# Side-chain swaps in a nanobody against mouse Tldc2

The target is mouse TLD domain-containing protein 2 (Tldc2): MEDTLSGEEGEEEEEEEPAPAPAPQDPVEPQLTEASQVLGASEIKQLSLHLPPRVTGHPWSLVFCTSRDGFSLRRLYRQMEGHSGPVLLLLRDQDGQMFGAFSSSAIRLSKGFYGTGETFLFSFSPQLKVFKWTGHNSFFVKGDLDSLMMGSGSGQFGLWLDGDLYHGGSYPCATFNNEVLARREQFCIKELEAWVLS

The starting nanobody, numbered sequentially along its chain, is: EVQLLESGGGEVQPGGSLRLSCAASGFTFSDYEIQWYRQAPGKQREWVSTIWSGGSTRYAESVKGRFTISRDNAKNTLYLQMSSLRAEDTAVYYCQVDESDSSEKSTDYWGQGTLVTVKP

Structure prediction before any mutation:
Amino acid sequence: MEDTLSGEEGEEEEEEEPAPAPAPQDPVEPQLTEASQVLGASEIKQLSLHLPPRVTGHPWSLVFCTSRDGFSLRRLYRQMEGHSGPVLLLLRDQDGQMFGAFSSSAIRLSKGFYGTGETFLFSFSPQLKVFKWTGHNSFFVKGDLDSLMMGSGSGQFGLWLDGDLYHGGSYPCATFNNEVLARREQFCIKELEAWVLS
Amino acid sequence: EVQLLESGGGEVQPGGSLRLSCAASGFTFSDYEIQWYRQAPGKQREWVSTIWSGGSTRYAESVKGRFTISRDNAKNTLYLQMSSLRAEDTAVYYCQVDESDSSEKSTDYWGQGTLVTVKP
């Protein structure tokens, strides 16, 4: 209820059919619990237009970031416990490129791939590109102790993160038919953020 | 059971040096990345440095060039060599590990901390 409390921003929109209770105003602009160090306001707005309807109106809560929590995949898994998702992973690499993924469920250790076709990869170069599920396989997310993978096929991963959360890679893959998300196939992470959208 | 015991804290003048140690037991130390955190009075706990099992290191920007993390796998001991200390480095310093078993469950473990005070 408190998360739907009308900010004073929406008073001018009351020309149309009335909403008798205070309802969330325009769901196009997401509410973040704190500022992102990866994406600015423009990028957040662009990305939010591609999120599935079920997360519309929910605030984005930061549950992990490398500058606060450290460069450790095991720490990311630990901080994700107790959350069921959905999750946005936002990355900025050492070249300043911004990219990441939306996961339909929480990031966790797993024996195999999990998730649903709501999962997608994205990049800004500088325009937003969203790489949605192709339907060719269901290799959405796989969490190992020493690596995190999203998207697979033909021996390559759409997004691959090392356990050190510093080294990563991106290749075209059958799951998303994505382009390389960073400037190069291999990248070094400057900042990684994990946001829960529930 | 996993235990982490920090030591080496104390008072030091600005520009001085200290070496912190963290004795670890109850897990296969060489298999895990191990981290230092710190908490200054009235502030949230913040990450300081990480060392991975292969020896790669990373540092928070506020300490880069002044602090050096290292490990001795034979002694199951993590170190933080601190130099050029400043008043803002005053904090309780903690070592931390996320230990996982084969059941896909992880548990975070923290030491009790060791106090570093940089006197004006």
């Amino acid at each position: 209820m408190e998360d739907t409390l009308s900010g004073e921003e929406g008073e001018e929109e009351e020309e149309e059919e009335p909403a008798p209770a205070p309802a969330p105003q325009d769901p196009v602009e997401p509410q973040l619990t704190e500022a992102s160090q990866v994406l600015g306001a423009s990028e957040i707005k662009q990305l939010s237009l591609h999120l599935p309807p079920r997360v519309t109106g929910h605030p984005w809560s930061l549950v992990f970031c490398t500058s606060r929590d450290g460069f450790s995949l095991r720490r990311l898994y630990r901080q994700m416990e107790g959350h069921s998702g959905p999750v946005l992973l936002l990355l900025r690499d050492q070249d300043g490129q911004m990219f990441g993924a939306f996961s339909s469920s929480a990031i966790r250790l797993s024996k195999g791939f999990y998730g649903t076709g709501e999962t997608f990869l994205f990049s800004f170069s500088p325009q937003l590109k969203v790489f949605k599920w192709t339907g060719h396989n269901s290799f959405f997310v796989k969490g190992d102790l020493d690596s995190l993978m999203m998207g697979s096929g033909s021996g390559q991963f759409g997004l691959w993160l090392d356990g050190d959360l510093y080294h990563g890679g991106s290749y075209p893959c059958a799951t998303f038919n994505n382009e390389v998300l960073a400037r190069r196939e291999q990248f070094c992470i400057k900042e990684l953020e994990a946001w829960v959208l529930s | 059971e996993v235990q982490l015991l920090e030591s080496g804290g104390g008072e030091v003048q600005p520009g001085g040096s200290l070496r912190l140690s963290c004795a670890a037991s109850g897990f296969t130390f060489s298999d895990y990345e191990i981290q230092w955190y710190r908490q200054a009075p009235g502030k949230q706990r913040e990450w300081v440095s990480t060392i991975w099992s292969g020896g790669s290191t990373r540092y928070a920007e506020s300490v880069k060039g002044r602090f050096t993390i290292s490990r001795d796998n034979a002694k199951n001991t993590l170190y933080l060599q601190m130099s050029s200390l400043r008043a803002e480095d005053t904090a309780v310093y903690y070592c931390q590990v996320d230990e996982s078993d084969s059941s896909e469950k992880s548990t975070d473990y923290w030491g009790q901390g060791t106090l570093v005070t940089v006197k004006p």

All structures and binding outcomes here are predicted by computer rather than measured in a laboratory.

1. What happens when the binder swaps tyrosine 32 to glutamate in CDR1 and threonine 50 to methionine in CDR2? Predicted binding is reduced, and the starting design stays. Tyr32 originally rests against the target's Arg74, while Thr50 grazes its Phe71. Glutamate could in principle pair with that arginine, but this candidate cannot be placed reliably on the target, so the cause is unclear.

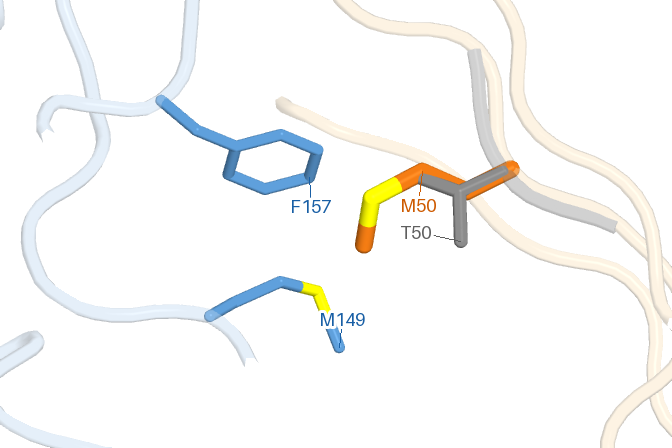
Threonine 50 to methionine is shown with the old binder overlaid on the new pose, the old side chain gray, the new one orange and target Met149 and Phe157 blue. In every panel, a dashed line is a polar contact in that particular model; the discussion ignores those that don't recur across predictions.

2. How does the binder fare with glutamate 104 to serine and serine 106 to glutamate, both in CDR3? It is expected to be a weaker binder, so neither swap is kept. Glu104 had skimmed target Leu109, Ser110 and Lys111, and Ser106 had brushed target Arg78 and Glu81. Moving the negative charge toward Glu81 might cause repulsion, though there is no dependable pose to confirm it.

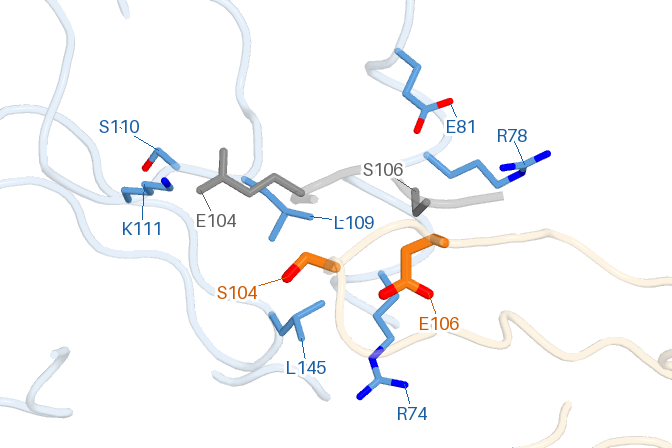
Glutamate 104 to serine and serine 106 to glutamate appear with target Arg78, Glu81, Leu109 and Lys111.

3. What about serine 100 to tyrosine with glutamate 104 to glycine, also in CDR3? Predicted binding is slightly improved, making this the best design so far. Ser100 hardly reached target Leu109 and Leu145, whereas Tyr100 lies against both and against target Arg74. Gly104 only grazes Leu109. Elsewhere, binder Trp47 gains contact with target Arg68, but binder Glu33 loses its salt bridge to Arg74. Covering the leucines with a ring may help, although the two swaps are not tested separately.

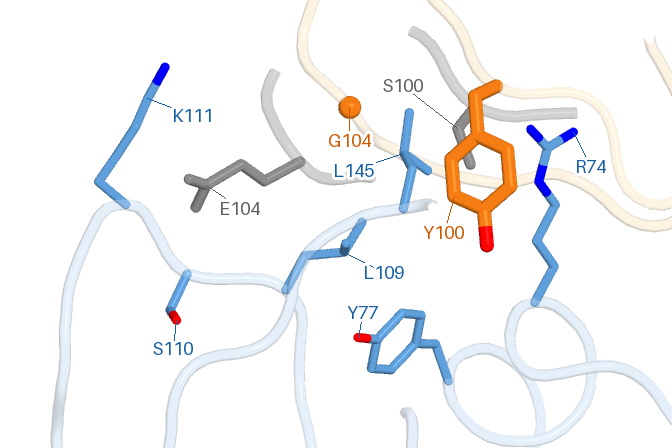
Serine 100 to tyrosine and glutamate 104 to glycine appear with target Arg74, Leu109 and Leu145.

4. What follows from swapping the binder's tyrosine 100 to lysine? The swap is predicted to be very harmful, and Tyr100 stays. No reliable pose emerges, but a positive side chain plausibly fits poorly where the ring met two hydrophobic target leucines and the positive Arg74.

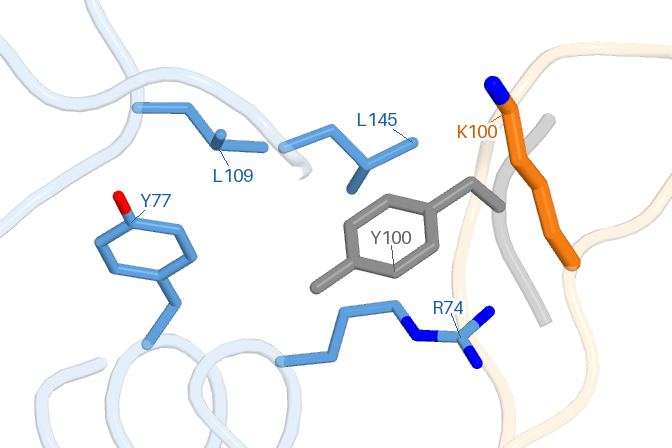
Tyrosine 100 to lysine is shown with target Arg74, Tyr77, Leu109 and Leu145.

5. What does aspartate 108 to tryptophan do in the binder's CDR3? Predicted binding is greatly reduced, so the swap is dropped. Asp108 forms salt bridges with Arg75 and Arg78 on a target helix. A bulky, neutral ring cannot replace that charge pairing, which may be why the candidate has no convincing placement.

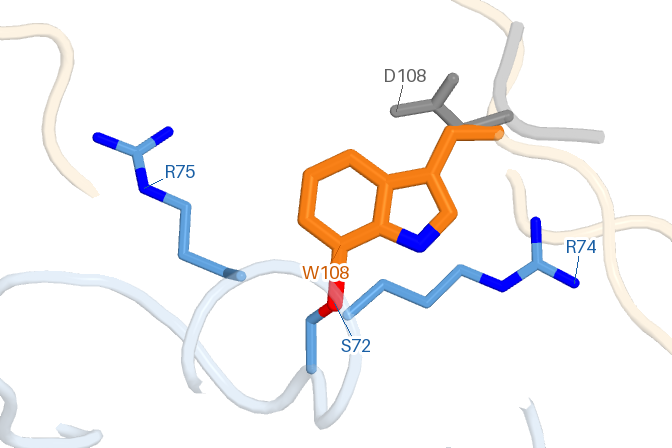
Aspartate 108 to tryptophan is shown with target Ser72, Arg74 and Arg75, the old binder overlaid on the new pose.

6. How does tryptophan 52 to tyrosine in CDR2 affect the binder? This candidate is expected to be a much stronger binder and becomes the best design so far. Trp52 leaned on target Phe71 and Asp164, both in loops. Tyr52 keeps the Asp164 contact and hydrogen-bonds to the Phe71 backbone. A smaller ring with a hydroxyl seems to suit this partly polar spot, even though binder Trp47 no longer packs against target Arg68.

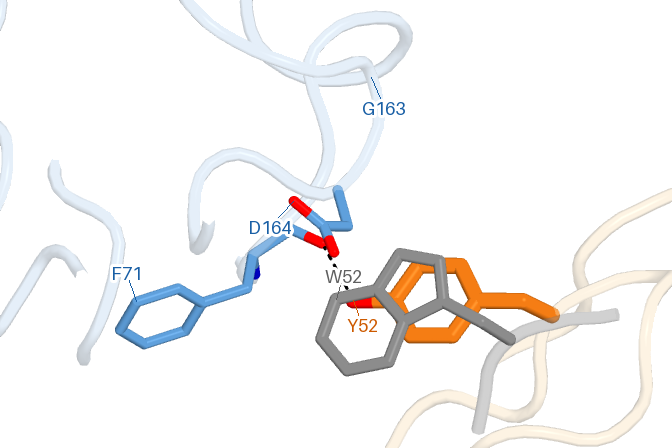
Tryptophan 52 to tyrosine appears with target Phe71, Gly163 and Asp164.

7. What if the binder combines glutamine 35 to tryptophan in CDR1 with glycine 104 to lysine, serine 106 to glycine and aspartate 108 to glutamate in CDR3? The combination is predicted to be very harmful and is set aside. Trp35 presses on target Gly70, Ser72 and Arg75, which Gln35 only brushed, and Lys104 reaches target Leu109 and Leu145. Binder Arg58 also gains hydrogen bonds to the target backbone. However, Gly106 loses serine's hydrogen bond to target Glu81, and Glu108 pairs with target Arg78 but not Arg75. The hydrogen bond from binder Glu33 to target Ser72 goes too. These polar losses may outweigh the gains, but no single swap can be blamed.

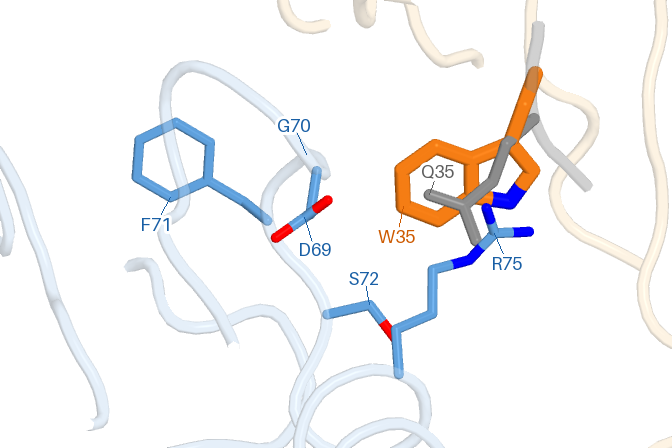
Glutamine 35 to tryptophan is shown with target Gly70, Ser72 and Arg75.

8. What comes of tyrosine 32 to asparagine and glutamine 35 to phenylalanine in the binder's CDR1, plus arginine 58 to tryptophan in CDR2? Predicted binding is sharply reduced, and none is kept. Tyr32 and Gln35 touched the target only lightly, while Arg58 lay against its Phe71 and Tyr166. With the new pose uncertain, the contacts do not explain the drop.

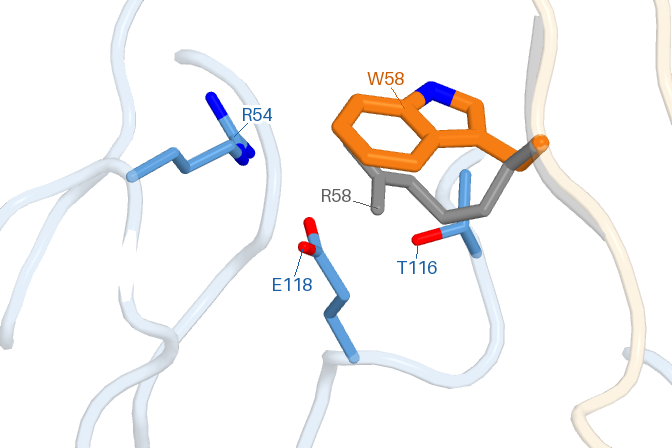
Arginine 58 to tryptophan is shown with target Arg54, Thr116 and Glu118, the old binder overlaid on the new pose.

9. How does the binder respond to glutamine 35 to threonine, along with aspartate 98 to glutamate and aspartate 108 to glutamine in CDR3? It is expected to be a far weaker binder, so the best design so far stands. Both aspartates formed salt bridges with target Arg75, and Asp108 also paired with target Arg78. Lengthening one acid and neutralizing the other could disrupt this arrangement, though no trustworthy pose is available to check.

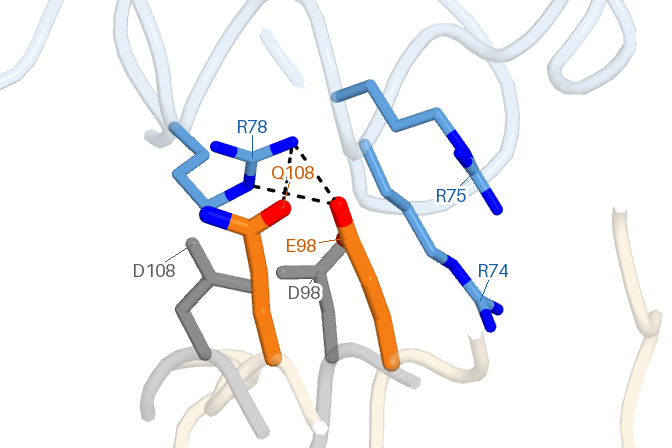
Aspartate 98 to glutamate and aspartate 108 to glutamine appear with target Arg74, Arg75 and Arg78.

10. What results from glutamine 35 to histidine, arginine 58 to asparagine, glutamine 96 to alanine and serine 106 to tryptophan, spread across the binder's three CDRs? Predicted binding is improved, and all four swaps carry forward. Where Ser106 offered a hydrogen bond to target Glu81, Trp106 spreads over target Arg74, Tyr77, Arg78, Glu81, Leu109 and Leu145, and bonds to Glu81 through its own backbone. His35 and Asn58 make only faint contact, Ala96 gives up glutamine's contact with target Arg75, and binder Tyr100 leaves Arg74. The large ring is a plausible source of the gain, but this candidate does not isolate it.

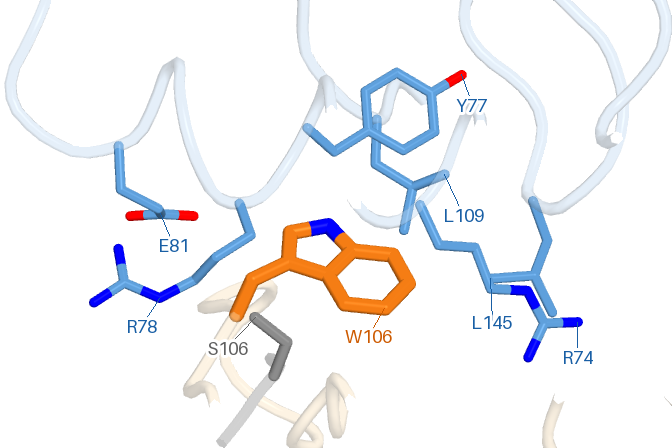
Serine 106 to tryptophan is shown with target Arg74, Tyr77, Arg78, Glu81, Leu109 and Leu145.

11. What is the effect of the binder's tryptophan 106 to glutamine alone? It is predicted to be harmful, and Trp106 remains. Gln106 hydrogen-bonds to the backbone of target Arg74 and touches Arg78, but no longer covers the target's Tyr77, Glu81 or leucines. Contacts gained elsewhere, including binder Tyr100 returning to Arg74, apparently cannot replace that broad coverage.

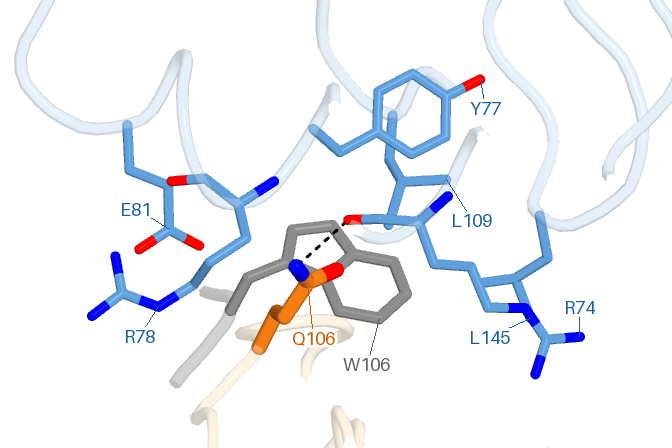
Tryptophan 106 to glutamine appears with target Arg74, Tyr77, Arg78 and Glu81.

12. Where do tyrosine 52 to histidine, lysine 105 to isoleucine and tryptophan 106 to isoleucine leave the binder? Predicted binding is reduced, so these swaps are dropped. His52 still meets target Asp164 but lacks the hydrogen bond to target Phe71. In CDR3, Ile105 loses lysine's faint touch on target Glu81, and Ile106 covers a smaller target patch of Tyr77, Arg78 and Leu109. The binder's framework Tyr37 also loses its hydrogen bond to target Arg75. Any of these losses could contribute.

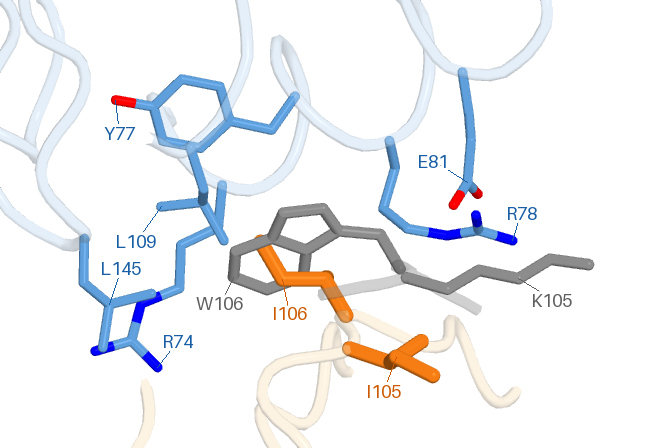
Lysine 105 to isoleucine and tryptophan 106 to isoleucine appear with target Tyr77, Arg78, Glu81 and Leu109.

13. What happens with alanine 96 to glutamine and aspartate 98 to arginine in the binder's CDR3? A much weaker binder is expected, and neither swap stays. Ala96 had no steady contact, while Asp98 sat against target Arg75 and Arg78, pairing with the former. The binder now adopts a different pose, with Gln96 hydrogen-bonded to target Arg184 and Arg98 close to that same positive residue. Charge reversal probably makes the original arginine-rich site repulsive.

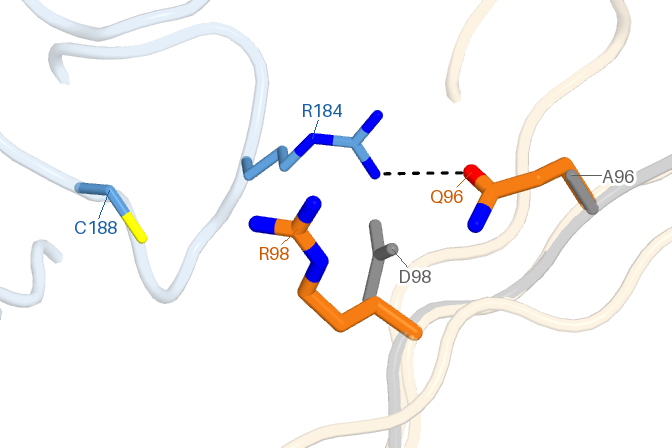
Alanine 96 to glutamine and aspartate 98 to arginine appear with target Arg184 and Cys188, the old binder overlaid on the new pose.

14. What does tyrosine 52 to glutamate do in the binder's CDR2? It is predicted to be very harmful, and Tyr52 stays. The candidate has no dependable pose. Glutamate removes the side chain that bonded to the backbone of target Phe71, and its negative charge may repel target Asp164.

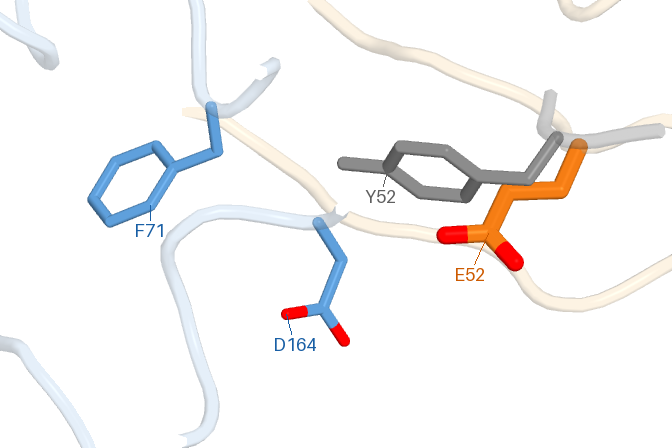
Tyrosine 52 to glutamate is shown with target Phe71 and Asp164.

The best design overall is candidate 10, expected to be a much stronger binder than the start: EVQLLESGGGEVQPGGSLRLSCAASGFTFSDYEIHWYRQAPGKQREWVSTIYSGGSTNYAESVKGRFTISRDNAKNTLYLQMSSLRAEDTAVYYCAVDEYDSSGKWTDYWGQGTLVTVKP

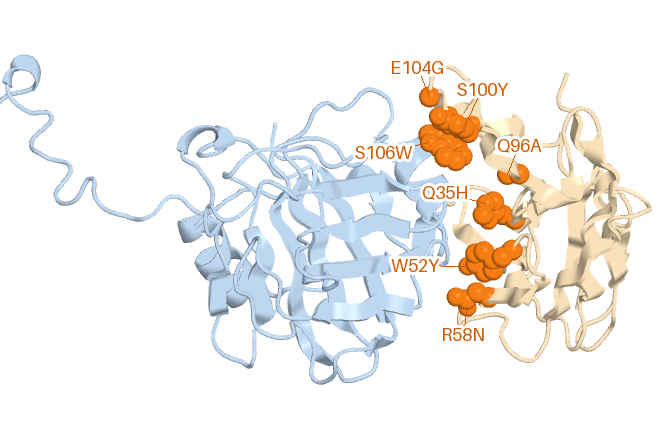
The final complex shows the target in pale blue and the binder in pale orange, with side chains that differ from the start as orange spheres.

This binder carries His35, Tyr52, Asn58, Ala96, Tyr100, Gly104 and Trp106 in place of the starting residues. The predictions favor short acidic side chains at binder positions 98 and 108, facing target Arg75 and Arg78. They also favor particular rings: tyrosine at 52 to bond with the target's Phe71 backbone, tryptophan at 106 to span the target helix and neighboring leucines, and, more tentatively, tyrosine at 100. Unchanged binder residues complete the interface, with Glu33 hydrogen-bonding to target Ser72 and framework Tyr37, Gln44 and Trp47 holding the target stretch from Arg68 to Phe71.

The predictions disfavor lysine at binder position 100, glutamate at 52, a smaller side chain at 106, and removing or reversing the negative charges that face the target's arginines. Large aromatic rings at 35 also look risky, though they appear only alongside other swaps.